The target is a cyclin N-terminal domain-containing protein from Auriculariales sp. MPI-PUGE-AT-0066.

Target sequence: MKLEYHRLASKLALYLKPIAKYCATFIADLGSSPNSEKLVDYIVWSIRRTRLRAWRGTACGALILLGRLKEQSQIVVGGSVWRSGRRVWILAFMLAGKSLVDNCFDQQAWAEMAKTMMTREMLDRLEREWCRTLDWRLVITEAERSQFSRM

Starting nanobody, numbered sequentially along the chain: QVQLQESGGGLVQAGGSLRLSCAASGRSFSLLSMGWFRQAPGKEREFVTAINWLGNYTNYADSVKGRFTISRDNAKNTAYLQMNSLKPEDTAVYYCAGRYVLISRSDEEYPYWGQGTQVTVSS

The two are predicted to dock like this:
């Protein structure tokens, strides 16, 4: 019987929805797409799909990276990728995951999660572009993460 | 893109109270962390307090802890600084600052700034 697994999955979904809603709101503010239930559901799904031990930290890291990008404005000004909230989310989540979690997914696995929204080649190009825009400042410190964990 | 405007400054006697407001233009306020900094004549700008975008994490400079309270009202796109038990040493131009998501004690980390409001505490 898998009762304990279902209870843990229910607790994770309960905690993920508020964070996913804030992520979707932030993405909508960046001018990409309206905050929608489809985007919120995709965010929840993507976090659960990766099965990261540090899922809270990785989602928090994605928001931090999006904030850095917004303050620098270069991708928002020049990119049509911002029309898709799901593209924005998966790129931020991937970068945060690579920064915070050692080798949780290889690049092909990320491409499979994003395949309905972009090709592998587009994913790789946008990753390089976002790293360049962030001036390769992908480190998310413990002090930065702790601001979210007190929620 | 984000514009910040302070209000509520003025002259107050020592021991008194004053409430500063920082209004943000645009719809992004709910994602901004807000900070207050101050600069007295002849001194460097110093950190006073900050509140994160969710409102659940705050930080206070030791010199104001217990006397000042930062808060936010996302429905009004406004952050507040309640200043109690004011001292002549609190006399300064007070600035609100904003950045996405995280607070910082370093003014260099904040891209968005108001023009400042004068607070003068007389003895």
């Amino acid at each position: 019987m898998k009762l304990e697994y279902h209870r843990l999955a229910s607790k994770l979904a309960l905690y993920l929805k508020p964070i996913a809603k804030y992520c979707a709101t932030f993405i909508a503010d960046l001018g990409s797409s309206p905050n929608s239930e489809k985007l919120v559901d995709y965010i929840v799904w993507s976090i659960r799909r990766t099965r990261l031990r540090a899922w809270r930290g990785t989602a928090c890291g994605a928001l931090i990276l999006l904030g850095r990008l917004k303050e620098q404005s270069q991708i928002v000004v020049g990119g049509s990728v911002w029309r898709s909230g799901r593209r924005v989310w998966i790129l931020a989540f991937m970068l945060a995951g690579k920064s915070l979690v050692d080798n949780c997914f290889d690049q092909q696995a990320w491409a499979e999660m994003a395949k309905t929204m972009m090709t592998r080649e587009m994913l790789d190009r946008l990753e390089r572009e976002w790293c360049r825009t962030l001036d390769w400042r992908l480190v998310i410190t413990e002090a930065e993460r702790s601001q979210f964990s007190r929620m | 893109q984000v514009q910040l405007q302070e209000s509520g400054g003025g002259l107050v006697q020592a021991g008194g109270s004053l409430r500063l407001s920082c209004a943000a233009s645009g719809r992004s306020f709910s994602l901004l962390s807000m900070g207050w900094f101050r600069q007295a004549p002849g001194k460097e700008r110093e950190f006073v307090t900050a509140i994160n975008w969710l409102g659940n994490y705050t930080n206070y400079a030791d010199s104001v802890k217990g006397r000042f309270t930062i808060s936010r009202d996302n429905a009004k796109n406004t952050a507040y600084l309640q200043m109690n038990s004011l001292k002549p040493e609190d006399t300064a131009v007070y600035y609100c600052a904003g950045r996405y998501v995280l607070i910082s004690r370093s003014d260099e980390e904040y891209p968005y700034w108001g023009q400042g409001t004068q607070v003068t505490v007389s003895s």

All structures here are computer models, and every effect on binding is predicted from them rather than measured.

## Variant 1: position 56

The mutation p.Asn56Gly removes a CDR2 side chain that only grazes target Gln147, Arg150 and Met151. Following this change, the binder is predicted to bind about as strongly as before, and the starting design remains the parent. Gly56 still brushes Arg150. Binder Asn52 gains a hydrogen bond to the target's Gln147 backbone while binder Tyr57 loses its packing on Arg150, and the two changes may offset each other.

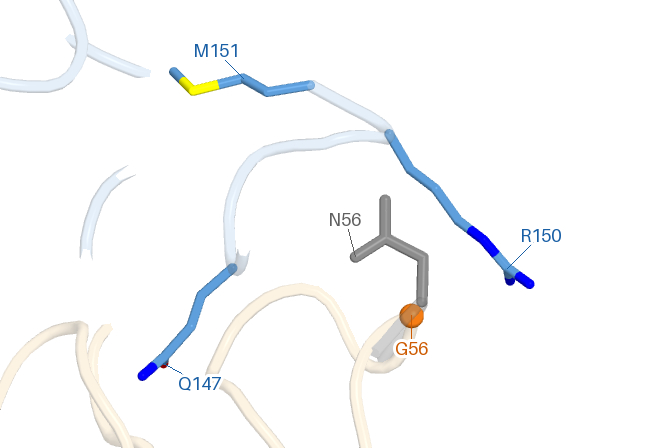
The p.Asn56Gly site beside target Gln147, Arg150 and Met151, with the old side chain gray, the new one orange and target residues blue. Throughout, dashed lines are the polar contacts of just the one model drawn; only those that persist from model to model count as bonds in the text.

## Variant 2: position 99

In CDR3, p.Arg99His replaces an arginine that makes only marginal contact with target Glu71. The predicted outcome is a loss of binding, so the parent stays. The model cannot place this variant reliably. Arginine's positive charge may complement the glutamate, or its long side chain may support the loop, but so faint a contact does not settle the matter.

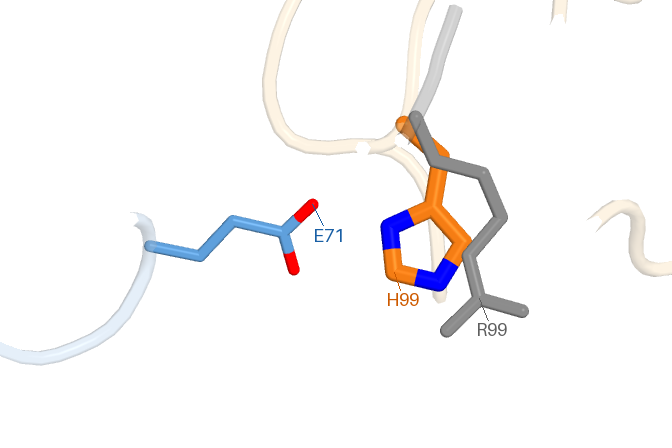
Close-up of p.Arg99His with target Glu71.

## Variant 3: positions 56 and 99

This variant pairs p.Asn56Gln with p.Arg99Thr, changing the residue at the fringe of target Gln147, Arg150 and Met151 and the one near target Glu71. The predicted consequence for complex formation is a large loss, and neither mutation is kept. No dependable pose emerges. Removing Arg99 is the likelier cause given variant 2, although glutamine at 56 is not tested alone.

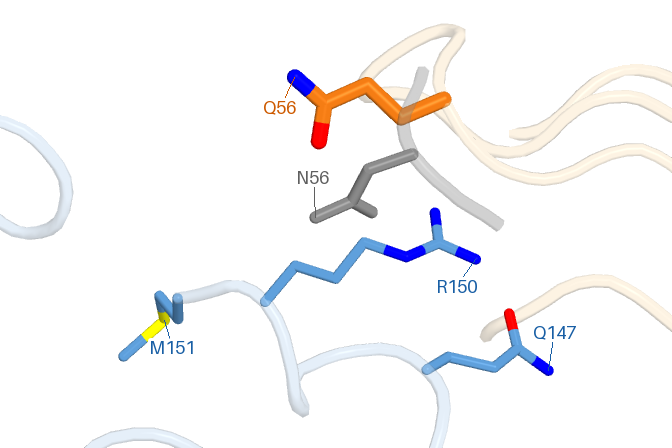
Close-up of p.Asn56Gln with target Gln147, Arg150 and Met151.

## Variant 4: positions 30 and 31

In CDR1, p.Ser30Asn changes a serine with no consistent target contact, and p.Leu31Gly removes a leucine resting on target Phe26 and Asp29. The model suggests that this variant binds more strongly, and it becomes the parent. Asn30 packs against target Thr25 and Asp29 and hydrogen-bonds to the Thr25 backbone, while Gly31 just skims Phe26. Losing the leucine may let the loop settle where the amide can reach the helix, but the two contributions cannot be separated.

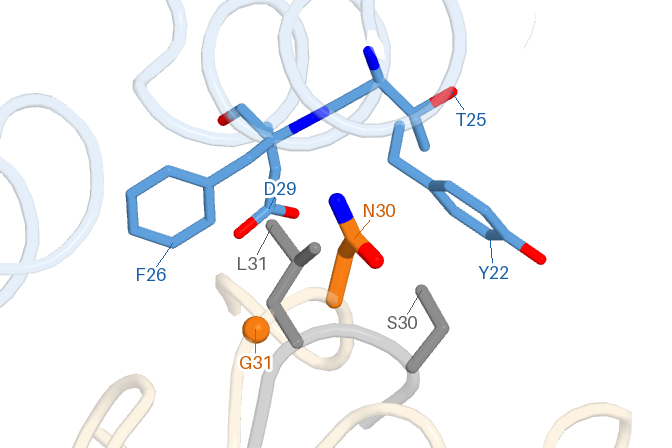
Close-up of p.Ser30Asn and p.Leu31Gly with target Tyr22, Thr25, Phe26 and Asp29.

## Variant 5: positions 100 and 101

Here p.Tyr100Phe and p.Val101Leu alter CDR3. Tyr100 lies against target Phe26, Gly67, Lys70 and Glu71, with a backbone hydrogen bond to Glu71, and Val101 meets target Phe26, Ile64 and Phe148. Following these mutations, the binder is expected to bind more weakly, so both are dropped. Phe100 keeps the tyrosine's contacts, Leu101 exchanges Ile64 for target Leu63, and binder Asn30 picks up Phe26. The contacts do not explain the loss; either the missing hydroxyl or leucine's different branching could matter.

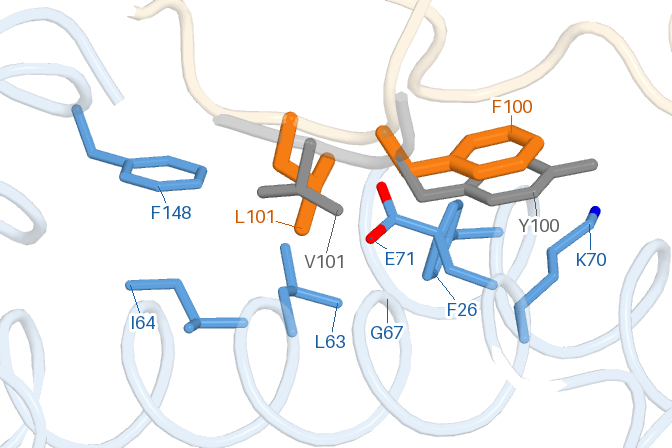
Close-up of p.Tyr100Phe and p.Val101Leu with target Phe26, Leu63, Ile64, Gly67, Lys70, Glu71 and Phe148.

## Variant 6: positions 100, 102 and 111

This variant combines p.Tyr100Asp, p.Leu102Tyr and p.Pro111Asn in CDR3. Tyr100 spans target Phe26, Gly67, Lys70 and Glu71, Leu102 packs against target Ile64, Glu144 and Gln147, and Pro111 touches Glu71. The computed outcome is a large loss of binding, and the parent stands. The binder's placement becomes uncertain. Aspartate would remove a broad ring and bring negative charge near Glu71, but crowding at 102 or losing proline's rigidity could also contribute.

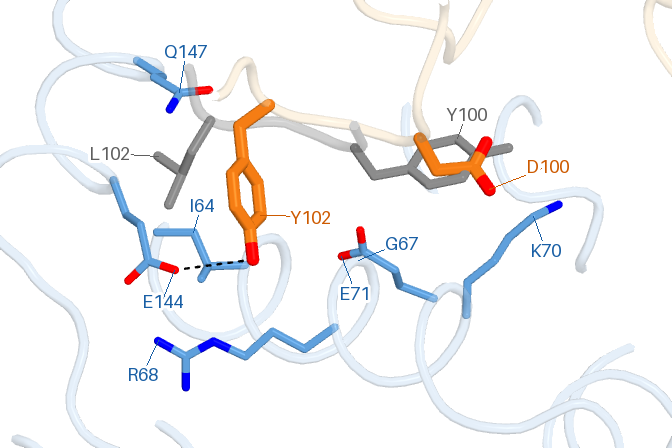
Close-up of p.Tyr100Asp and p.Leu102Tyr with nearby target residues, including Ile64, Lys70, Glu71, Glu144 and Gln147.

## Variant 7: position 101

The mutation p.Val101Met lengthens the side chain that sits among target Phe26, Ile64 and Phe148. For complex formation, the prediction is no real difference, and valine stays. Met101 keeps all three partners and adds target Leu63. This hydrophobic patch appears to have room for a larger residue, though the cost of ordering a flexible chain may cancel the extra packing.

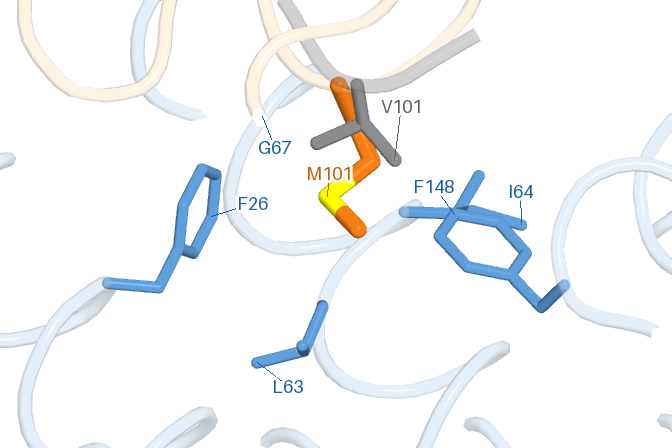
Close-up of p.Val101Met with target Phe26, Leu63, Ile64, Gly67 and Phe148.

## Variant 8: position 29

In CDR1, p.Phe29Thr replaces a ring that scarcely reaches target Asp29. This variant probably binds more strongly, according to the model, and is the new parent. The threonine is just as peripheral, but its neighbors engage: binder Ser28 hydrogen-bonds to the target's Asp29 backbone and packs on target Leu30, and the backbone of binder Asn30 bonds to Asp29. The benefit seems indirect, with the smaller residue letting the loop adjust.

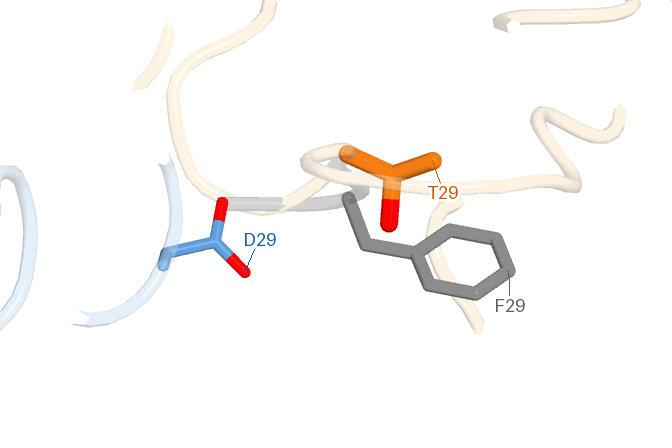
Close-up of binder p.Phe29Thr with target Asp29.

## Variant 9: positions 28, 30 and 102

The mutations are p.Ser28Thr, p.Asn30Ser and p.Leu102Gly. Ser28 and Asn30 both hydrogen-bond to and pack against target Asp29, Ser28 also touches target Leu30, and Leu102 covers target Ile64, Glu144 and Gln147. Following these changes, predicted binding is much weaker, and none is kept. The model finds no convincing arrangement. Glycine strips away the side-chain packing at 102 and serine shortens the reach at 30, so two separate anchors may be weakened together.

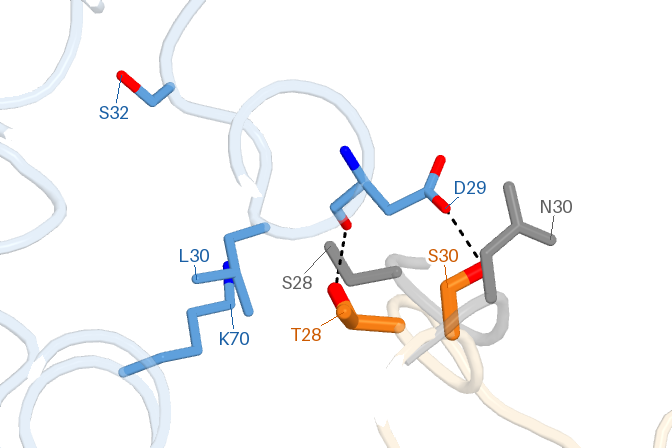
Close-up of p.Ser28Thr and p.Asn30Ser with target Asp29, Leu30, Ser32 and Lys70.

## Variant 10: positions 57 and 101

This variant joins p.Tyr57Phe, where the CDR2 tyrosine rests on target Gln147, with p.Val101Phe, where valine meets target Phe26, Ile64 and Phe148. The predicted outcome is a gain in binding, and both mutations carry forward. Phe57 adds target Arg150, Phe101 lies against target Phe26, Leu63, Gly67 and Met151, and binder Trp53 reaches target Tyr22.

A rigid ring may fill the hydrophobic patch better than the aliphatic residues do, though neither mutation is isolated. Elsewhere, binder Arg27 moves away from the like-charged target Lys70, binder Glu109 approaches the like-charged target Glu144, and CDR1 loses its Leu30 packing and one bond to target Asp29.

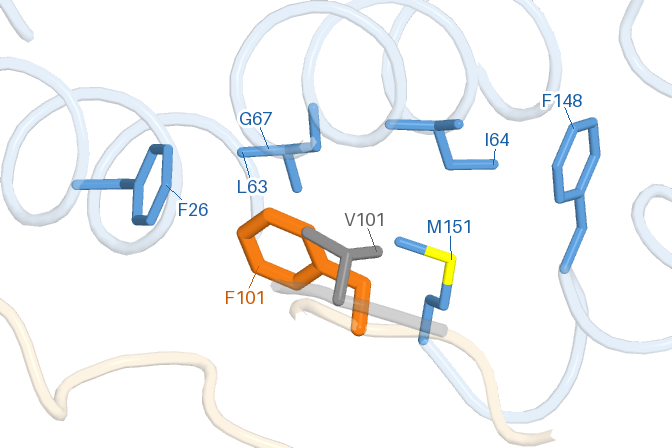
Close-up of p.Val101Phe with target Phe26, Leu63, Ile64, Gly67, Phe148 and Met151.

## Variant 11: positions 28, 54 and 56

Here p.Ser28Thr accompanies p.Leu54Phe and p.Asn56Gly. In the parent, Ser28 bonds to the target's Asp29 backbone, Leu54 packs on target Tyr22 and Met151, and Asn56 hydrogen-bonds with target Arg150. The computed effect on complex formation is a gain, making this the parent.

Thr28 keeps the bond and packs against target Phe26, Asp29 and Lys70, while Phe54 covers target Phe148, Arg150 and Met151. Gly56 gives up its bonds and, as in variant 1, binder Asn52 bonds to the Gln147 backbone. Binder Trp53 and Phe101 both reach Phe148, and Glu109 leaves target Glu144, although Phe57 loses Arg150 and Phe101 loses Met151. Since glycine alone was neutral earlier, the added packing at 28 and 54 is the more plausible source of the gain.

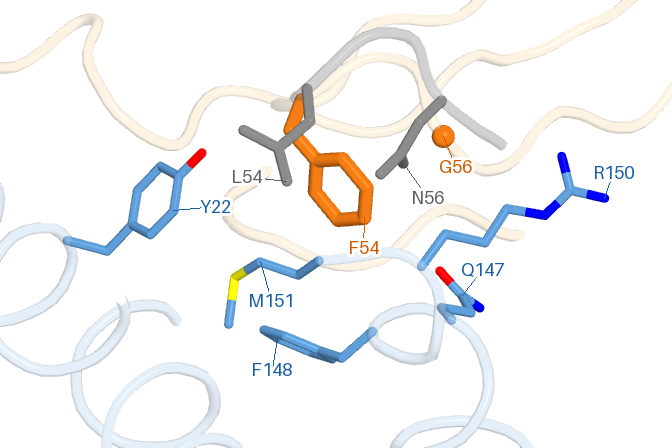
Close-up of p.Leu54Phe and p.Asn56Gly with target Tyr22, Gln147, Phe148, Arg150 and Met151.

## Variant 12: positions 52, 99 and 100

This variant carries p.Asn52Met, p.Arg99Trp and p.Tyr100Arg. Asn52 bonds to the target's Gln147 backbone, Arg99 grazes target Glu71, and Tyr100 lies across target Phe26, Gly67, Lys70 and Glu71. It is predicted to bind far less strongly and is set aside. No binding mode is well supported. Methionine cannot make the amide's hydrogen bond, Arg99 is lost again, and arginine at 100 would place positive charge beside Lys70; any of these could contribute.

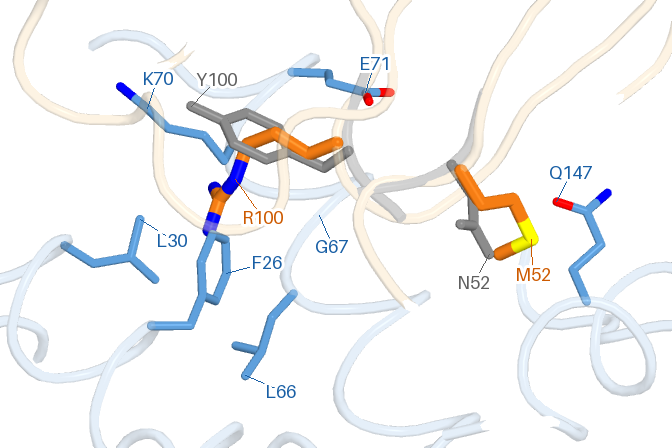
The p.Asn52Met and p.Tyr100Arg sites overlaid on the parent's pose, with target residues including Phe26, Lys70, Glu71 and Gln147.

## Variant 13: positions 102 and 112

In CDR3, p.Leu102Ser shortens the residue against target Ile64, Glu144 and Gln147, and p.Tyr112Asp replaces a ring resting on target Glu71. Following these mutations, modelled binding falls sharply, and the parent is retained. The complex cannot be modelled with confidence. Serine likely leaves Ile64 poorly covered and aspartate may repel Glu71, but their shares of the loss are unknown.

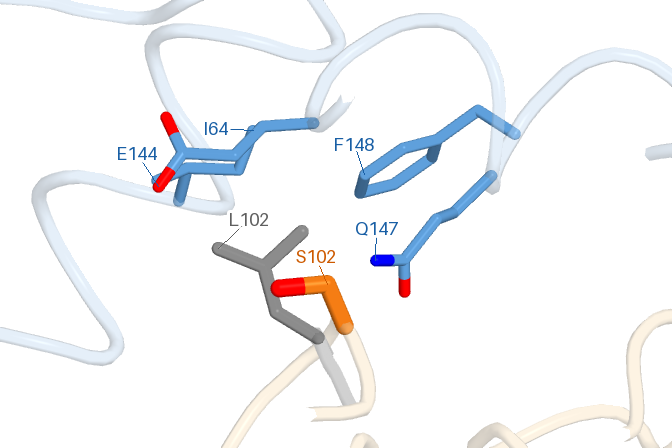
The p.Leu102Ser site overlaid on the parent's pose, with target Ile64, Glu144, Gln147 and Phe148.

## Variant 14: position 54

The mutation p.Phe54Met replaces the CDR2 ring lying on target Phe148, Arg150 and Met151. The expected outcome is a loss of binding, so phenylalanine stays. Met54 makes no persistent contact with the target. Hydrophobicity alone seems insufficient here, and this single change suggests that a broad, rigid ring suits the surface better than a flexible chain.

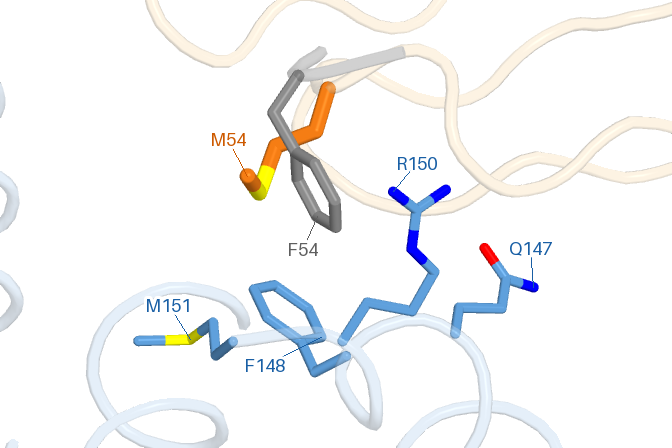
Close-up of p.Phe54Met with target Gln147, Phe148, Arg150 and Met151.

## Variant 15: positions 30 and 101

Here p.Asn30His changes a hydrogen-bond partner of target Asp29, and p.Phe101Tyr adds a hydroxyl to the ring among target Phe26, Leu63, Gly67 and Phe148. The predicted consequence for complex formation is a large loss, and the parent is unchanged. The binder docks differently, with His30 against target Glu127, Arg128 and Trp136, and Tyr101 against target Lys98. A hydroxyl may be costly to bury in the original hydrophobic patch, though histidine could also disrupt the CDR1 bond.

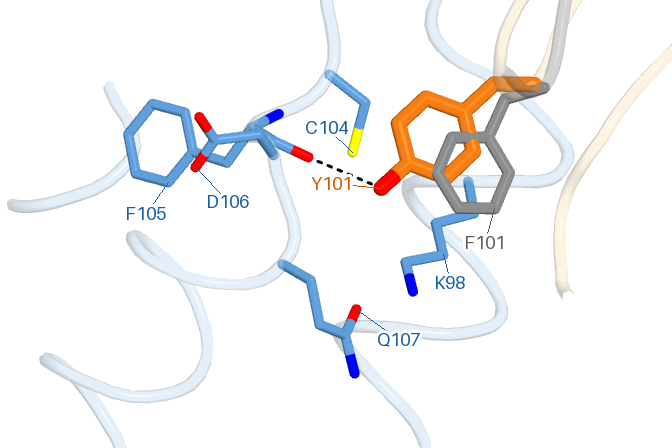
The p.Phe101Tyr site with the parent overlaid on the variant's pose, beside target Lys98, Cys104, Phe105, Asp106 and Gln107.

## Variant 16: positions 28, 101 and 103

This variant combines p.Thr28Ser, p.Phe101Tyr and p.Ile103Val. Thr28 packs on target Phe26, Asp29 and Lys70 and bonds to the Asp29 backbone, Phe101 occupies the patch around target Leu63 and Phe148, and Ile103 bonds through its backbone to target Gln147. By prediction it binds far less strongly, and it is not kept. Its pose is unresolved. Serine served at 28 in earlier parents and valine retains the backbone needed at 103, so suspicion again falls on Tyr101, though it is never tested alone.

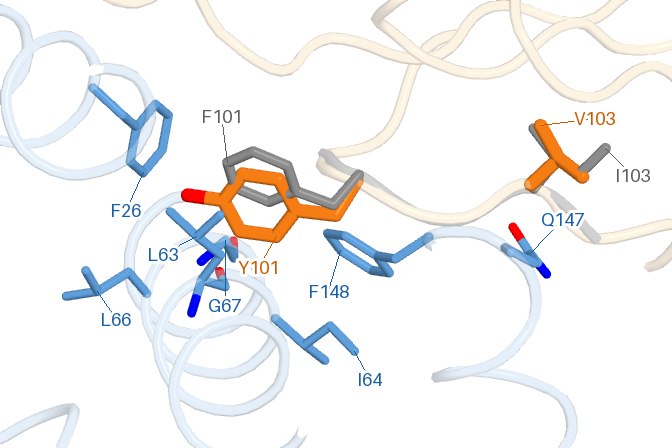
The p.Phe101Tyr and p.Ile103Val sites overlaid on the parent's pose, with target residues including Phe26, Leu63, Gly67, Gln147 and Phe148.

## The resulting design

The best design is variant 11, which has a confidently modelled interface and is predicted to bind far more strongly than the starting nanobody. It carries p.Ser28Thr, p.Phe29Thr, p.Ser30Asn, p.Leu31Gly, p.Leu54Phe, p.Asn56Gly, p.Tyr57Phe and p.Val101Phe.

Final sequence: QVQLQESGGGLVQAGGSLRLSCAASGRTTNGLSMGWFRQAPGKEREFVTAINWFGGFTNYADSVKGRFTISRDNAKNTAYLQMNSLKPEDTAVYYCAGRYFLISRSDEEYPYWGQGTQVTVSS

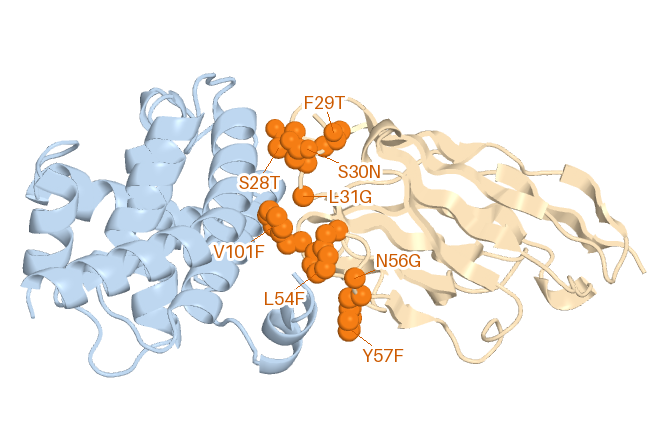
The whole final complex, with the target pale blue, the binder pale orange and side chains that differ from the start as orange spheres.

## What this target wants

The predictions favor aromatic packing bordered by hydrogen bonds. In CDR3, that means Tyr100 across target Phe26, Gly67, Lys70 and Glu71, Phe101 against target Phe26, Leu63 and Phe148, and Leu102 against target Ile64, Glu144 and Gln147. In CDR2, Trp53 and Phe54 cover target Phe148 and Met151, with the ring at 54 directly supported by a single mutation. Binder Phe57, Asn52 and the Ile103 backbone hold target Gln147.

In CDR1, the models favor compact polar residues, with Thr28 and Asn30 bonding to target Asp29, and threonine at 29 and glycine at 31 apparently giving the loop room. Binder Arg27 adds a bond to target Ser32.

The predictions argue against replacing Arg99, despite its faint contact, and against methionine at 54. On evidence from combined mutations only, they also disfavor a charged residue at 100, tyrosine at 101, glycine, serine or tyrosine at 102, and aspartate near target Glu71.